# Reading the interface of a minibinder for a MarR family protein

The target is a bacterial MarR family protein.

Target sequence: MSKVTSQAQPASKAGTAGTAEPTNRWTFLTNHAHVLILLHGNPDMVLREVALQVGITERGVQRIVLDLEEGGFIRREKVGRKNHYHVLTEQRLRHPIEAHRSIGDLFKLITG

Starting binder sequence: QSKAEMKAELQRDINWLISIRAEAQEDAAFLEGQGNPKDAGNIDMLKRLIKGASTELVKTKARKAAL

Structure prediction before any mutation:
């Protein structure tokens, strides 16, 4: 039974982690960007540790990783027994006002 | 490349930086309003983004003004 529908109603206000993103939006200024930055800085990080640092569940991180792969911002490959996450820093941002910038440009604002 | 084209490129960068900073400010305010200690890492990242965008805005506006 999916917990998305039963008695823990998504309910009264701001959503909870019982479903997909509580805000029903996917942006780089949310947990998605935080996951990307962590994996960019440490490509071997296990997703449980990512979840602890972002402050969400491991399942939530797994969903974000799928979103990021679908969007073309990361790819995953197996190196030995571990996943390595390759952040595609040349990938252009997708909104029209941002299309001339890359995710690497965004990261420089945070780290620089 | 003409001065007009260079100014237009810098203006697009200015617009991008303003938009990114505004989104980061809104998200940080929302997360801070939630009061969830698990959001501390996200809030820190958003605050660093706000600071970086503000710094880059100053530089980019100065470059445009110098043309």
């Amino acid at each position: 039974m999916s917990k998305v529908t039963s008695q823990a109603q998504p309910a009264s206000k701001a959503g909870t982690a019982g479903t997909a993103e509580p805000t029903n939006r996917w942006t780089f200024l949310t947990n998605h960007a935080h996951v990307l930055i962590l994996l960019h800085g440490n490509p071997d990080m296990v997703l449980r540790e990512v979840a602890l640092q972002v402050g969400i569940t491991e399942r939530g991180v797994q969903r974000i990783v799928l979103d990021l792969e679908e969007g073309g911002f990361i790819r995953r490959e197996k190196v030995g027994r571990k996943n390595h996450y390759h952040v595609l820093t040349e990938q252009r941002l997708r909104h029209p006002i941002e299309a001339h910038r890359s995710i690497g440009d965004l990261f420089k604002l945070i780290t620089g | 490349q003409s001065k007009a084209e260079m100014k237009a490129e810098l203006q697009r960068d200015i617009n991008w930086l303003i938009s990114i900073r505004a989104e980061a400010q809104e998200d940080a305010a929302f997360l801070e309003g939630q009061g969830n200690p698990k959001d501390a890492g996200n809030i820190d990242m958003l605050k660093r983004l706000i600071k970086g965008a503000s710094t880059e805005l100053v530089k980019t506006k100065a470059r445009k003004a110098a043309l």

Every structure and every verdict on binding here comes from computation, and none from experiment.

## The helix faces around target L29, L109 and I110

The first variant carries R48L, in the binder's second helix, and the change is expected to hurt. In the parent, meaning the best design so far, R48 rests against target I110. Leucine might seem a natural partner for isoleucine, but the variant has no reliable predicted placement on the target. Arginine's longer reach or its charged tip may matter here.

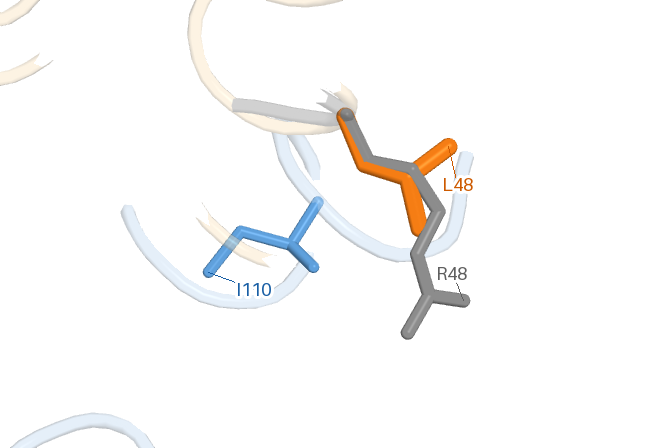
R48L beside target I110, laid onto the parent's pose, with the old side chain in gray, the new one in orange and the target in blue. Throughout, dashed lines are the polar contacts of just the one model drawn; the text counts only contacts that most of the models share.

E23K, in the first helix, is expected to make little difference. The binder's E23 only grazes target L29, whereas the lysine lies against it and forms a salt bridge with target E98. An exposed ion pair may barely repay the cost of shedding water and ordering a flexible side chain. The parent stays.

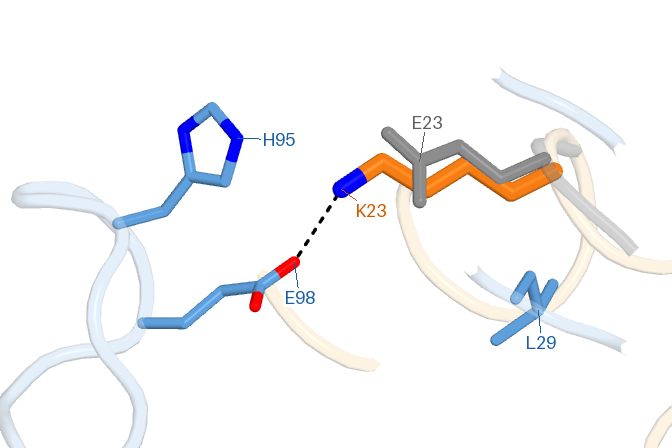
E23K with target L29, H95 and E98.

Back on the second helix, L49W is expected to hurt. The parent's L49 nestles against target L106, L109 and I110, a hydrophobic patch well matched to leucine. With tryptophan, no dependable pose emerges, which suggests that the large, rigid ring does not fit despite its oily character.

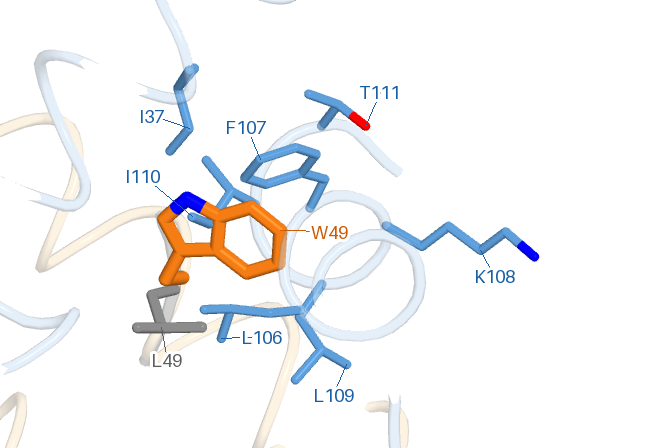
L49W overlaid on the parent's pose, among target I37, L106, L109 and I110.

W16N, in the first helix, is also expected to hurt. The binder's tryptophan spreads across target L93, E98, H100, R101, D105 and L109. Its broad ring can cover both leucines and the carbon stems of charged residues. Small, polar asparagine probably cannot replace that surface, and the variant's placement becomes uncertain.

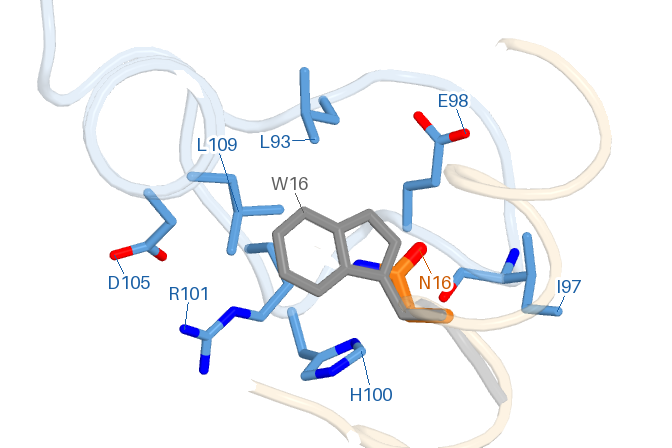
W16N laid onto the parent's pose, with target L93, E98, H100, R101, D105 and L109.

## Target R25, W26 and the leucine patch

Farther along the first helix, D27N is expected to help. The aspartate merely brushes target L29 and T30, while the asparagine sits against target W26 and hydrogen bonds to it. Target R25 also joins in, gaining a hydrogen bond from binder S19, and both packing and a salt bridge from binder E23. A neutral amide is easier to bury than a carboxylate and can donate hydrogen bonds, which may let this stretch of helix settle closer. This variant becomes the parent.

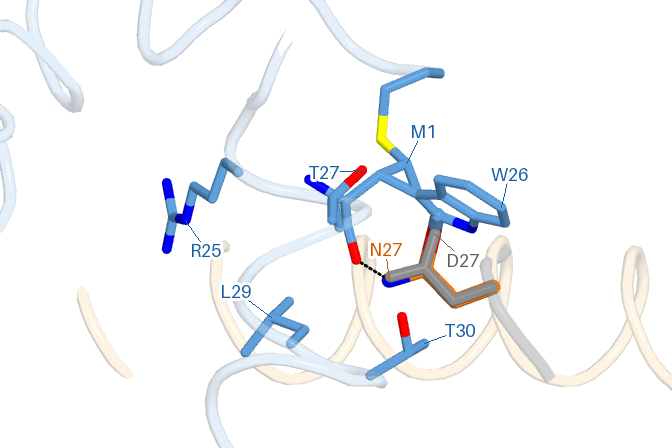
D27N with target R25, W26, L29 and T30.

A53K, in the second helix, is expected to hurt badly. The binder's alanine makes only glancing contact with target L109, yet lysine leaves the complex without a trustworthy pose. A likely reason is that a long, charged side chain crowds the hydrophobic patch. A residue with little contact may still need to be small.

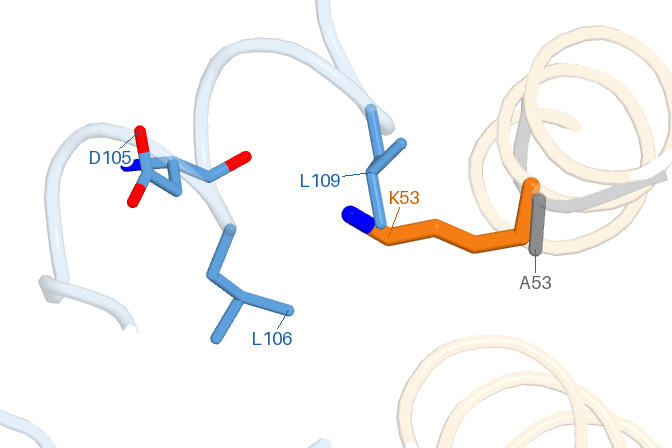
A53K overlaid on the parent's pose, near target D105, L106 and L109.

Tried on the parent that carries N27, E23K is expected to be roughly neutral. Here the glutamate lies against target R25 and L29, pairs with the charge of R25 and hydrogen bonds to the backbone of target W26. Lysine just skims target T27. Binder S19 and N27 lose their hydrogen bonds to target R25 and W26, and binder F30 leaves W26, but N27 finds a new hydrogen bond to target T30. The contacts do not fully explain why these losses cost so little. E23 is retained.

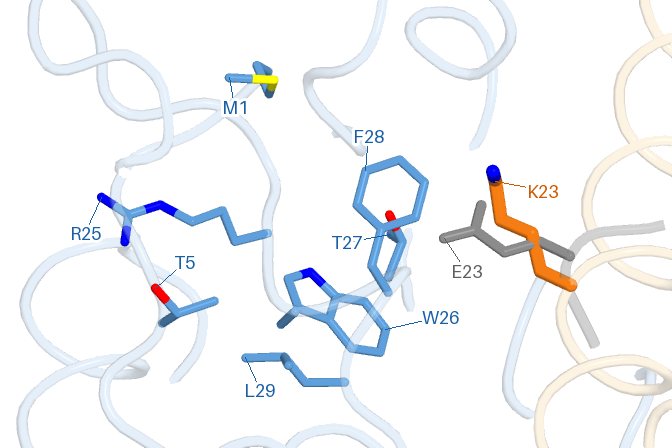
E23K with target R25, W26, T27 and L29.

With L49Q, the second helix takes a change that is expected to hurt severely. Leucine's contacts with target L106, L109 and I110 give way to an unresolved binding mode. Glutamine is close to leucine in size, so polarity is the likely problem, since those target side chains offer its amide no hydrogen bonds. Taken with L49W, this suggests that the site selects for both shape and hydrophobicity.

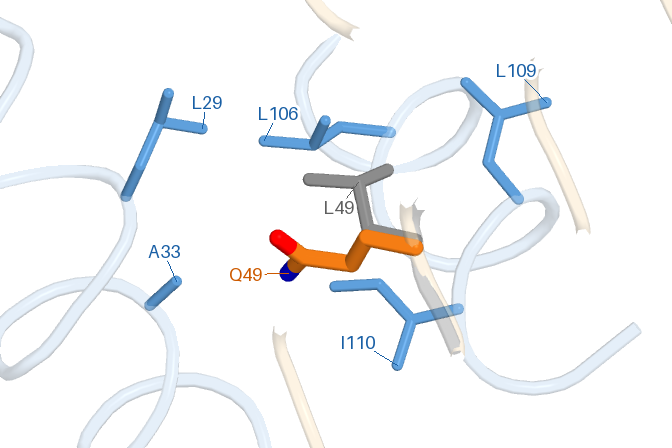
L49Q laid onto the parent's pose, with target L29, A33, L106, L109 and I110.

I20Y, on the first helix, is likewise expected to hurt a great deal. The parent's isoleucine presses against target L106, and the tyrosine variant cannot be placed with confidence. A long aromatic side chain ending in a hydroxyl is plausibly too bulky or too polar for this spot.

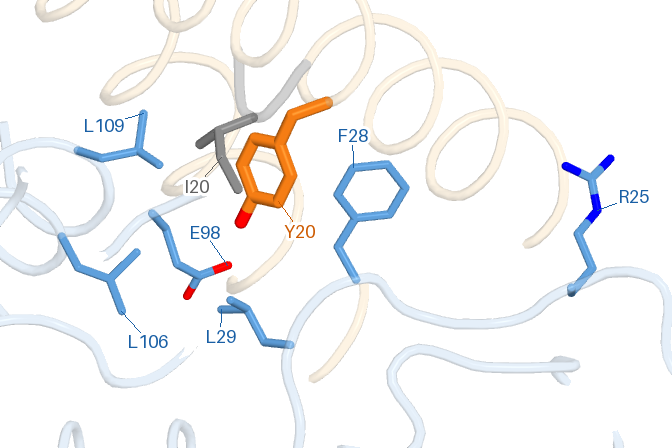
I20Y among target F28, L29, E98, L106 and L109.

## The rim and the connecting loop

R12K, early in the first helix, is expected to help. Both arginine and lysine lean on target H100, and both are positively charged, so the contacts offer no clear reason for the gain. K12 joins N27 in the new parent.

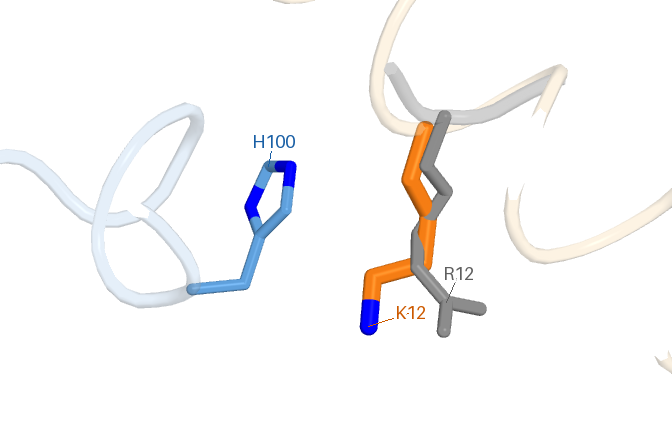
R12K beside target H100.

Reversing a charge on the second helix with E56R is expected to neither help nor hurt. Either side chain lies against target L109. That contact probably uses the carbon stem that both residues have, leaving the charged tip in water. The parent keeps E56.

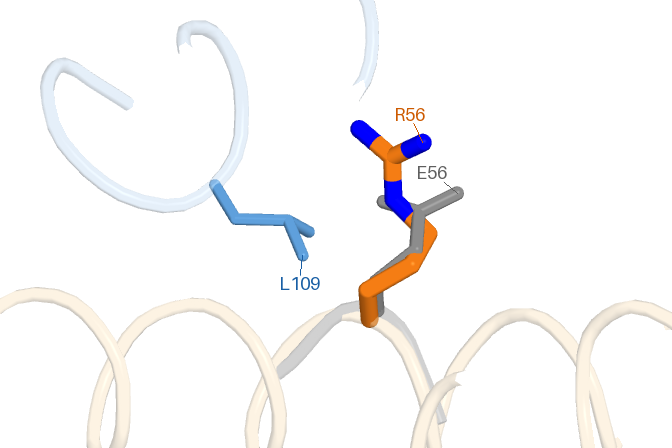
E56R beside target L109.

In the loop between the binder's helices, N36R is expected to help. Neither residue holds a lasting contact with the target. Elsewhere, binder K38 and L46 pick up contacts with target G55 and T30 respectively, while binder W16 loses target L93 and binder L49 loses target L106. Any benefit seems indirect, perhaps through loop shape or overall charge. R36 is carried forward.

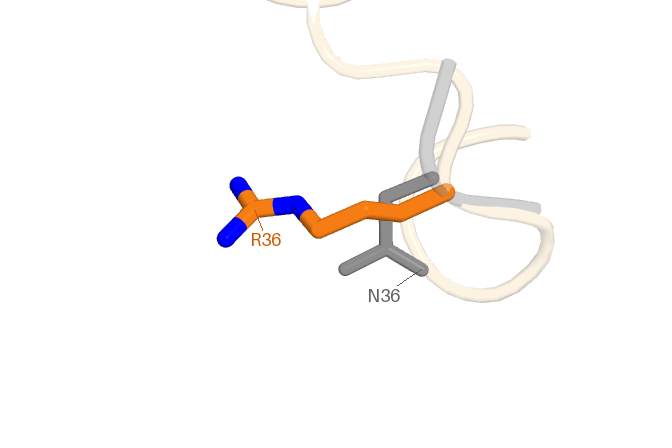
N36R, with no target residue near enough to be drawn.

Q34E, at the end of the first helix, is expected to leave binding much as it is. Neither glutamine nor glutamate engages the target consistently, which fits a position that tolerates an added charge. Binder L49 regains its contact with target L106, but the variant is not adopted.

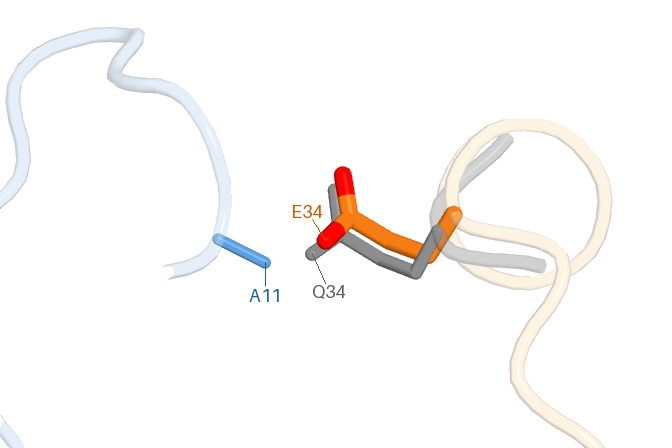
Q34E with target A11, the parent laid onto the variant's pose.

## The target surface from W26 to H34

N42L, in the second helix, is expected to hurt sharply. The parent's asparagine sits on target T30 and hydrogen bonds to target N31 and H34. Leucine keeps the T30 contact but cannot make those bonds. The binder also shifts, with its M45 leaving target T30 and its W16 regaining target L93. The two side chains are similar in size, so the lost polar bonds are the likeliest cause.

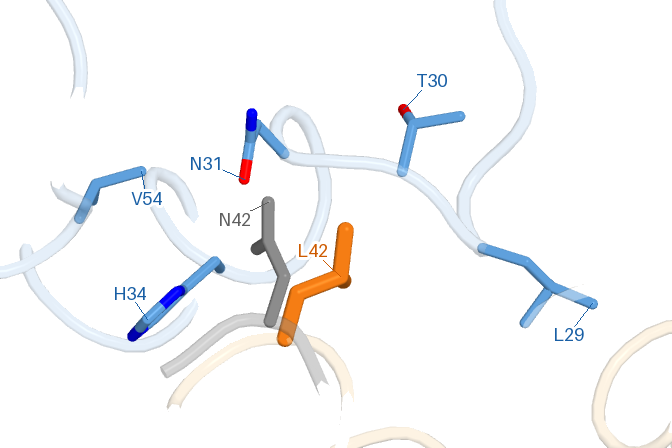
N42L with target T30, N31, H34 and V54.

On the current parent, E23K is again expected to have little net effect. Glutamate rests on target W26, whereas lysine only grazes target F28. The pose moves, bringing binder W16 against target L93 and binder L49 against target L106, and binder N42 hydrogen bonds to the backbone of target V54. Similar outcomes on different parents suggest that the sign of the charge at binder position 23 matters little. The parent is unchanged.

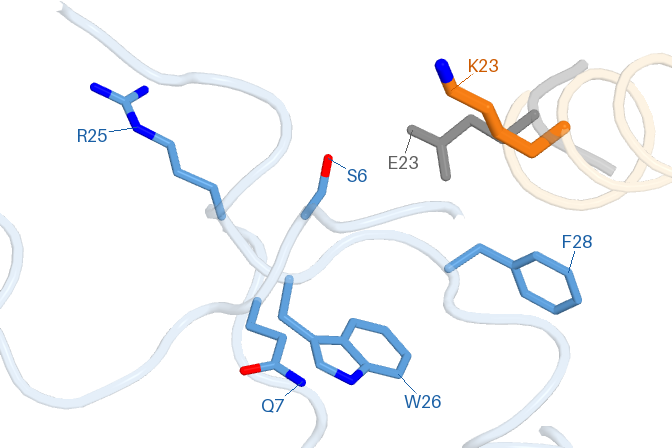
E23K with target R25, W26 and F28.

F30L, late in the first helix, is expected to help. Phenylalanine only brushes target T27, and leucine has no persistent target contact. The gains lie elsewhere: binder I20 and L49 both reach target L29, and binder N42 hydrogen bonds to the backbone of target V54. Meanwhile binder N27 stops resting on target W26, and binder L46 comes off target T30. Removing a bulky ring at the edge may let the central residues seat better. The change is kept.

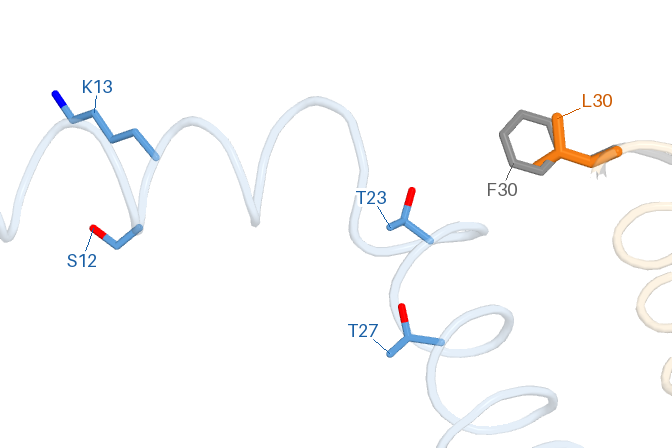
F30L with target S12, K13, T23 and T27.

## The whole interface

The best design carries R12K/D27N/F30L/N36R. It is predicted to bind far better than the starting design, and its interface is modelled with confidence.

Final binder sequence: QSKAEMKAELQKDINWLISIRAEAQENAALLEGQGRPKDAGNIDMLKRLIKGASTELVKTKARKAAL

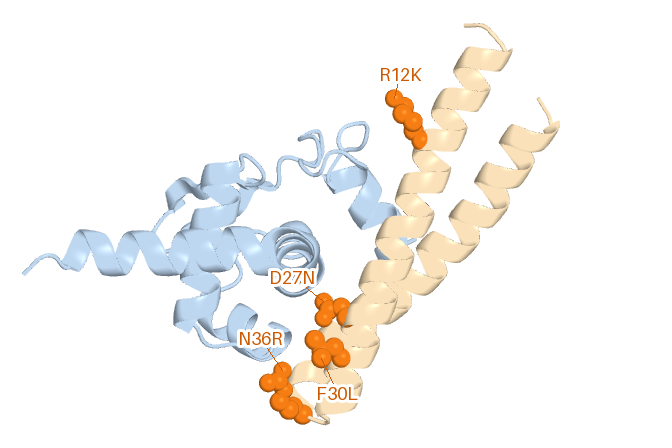
The final complex, with the target in pale blue, the binder in pale orange and the side chains changed by R12K/D27N/F30L/N36R as orange spheres.

The predictions favor a closely fitted hydrophobic center. That means a broad aromatic at binder position 16, spanning the target surface from L93 to L109, and medium aliphatic side chains at binder positions 20 and 49 against target L29 and L106, with L49 also reaching target L109 and I110. Nearby, binder position 53 fares far better as alanine than as lysine, and position 48 better as arginine than as leucine. Binder M45 covers target T30, A33, H34, I37 and I110, and binder D13 bonds to target H100 and R101, though no variant tests either.

Beside that center, the predictions favor neutral amides: binder N42 for target N31, H34 and the V54 backbone, and binder N27, which ends up hydrogen bonded to target T30. At the binder's edges they prefer K12, L30 and R36, for less certain reasons, and are indifferent to the charge changes tried at positions 23, 34 and 56. The changes they disfavor are shrinking the binder's W16, putting bulky rings or polar groups into the aliphatic center, and trading the hydrogen bonds of N42 for a purely hydrophobic contact.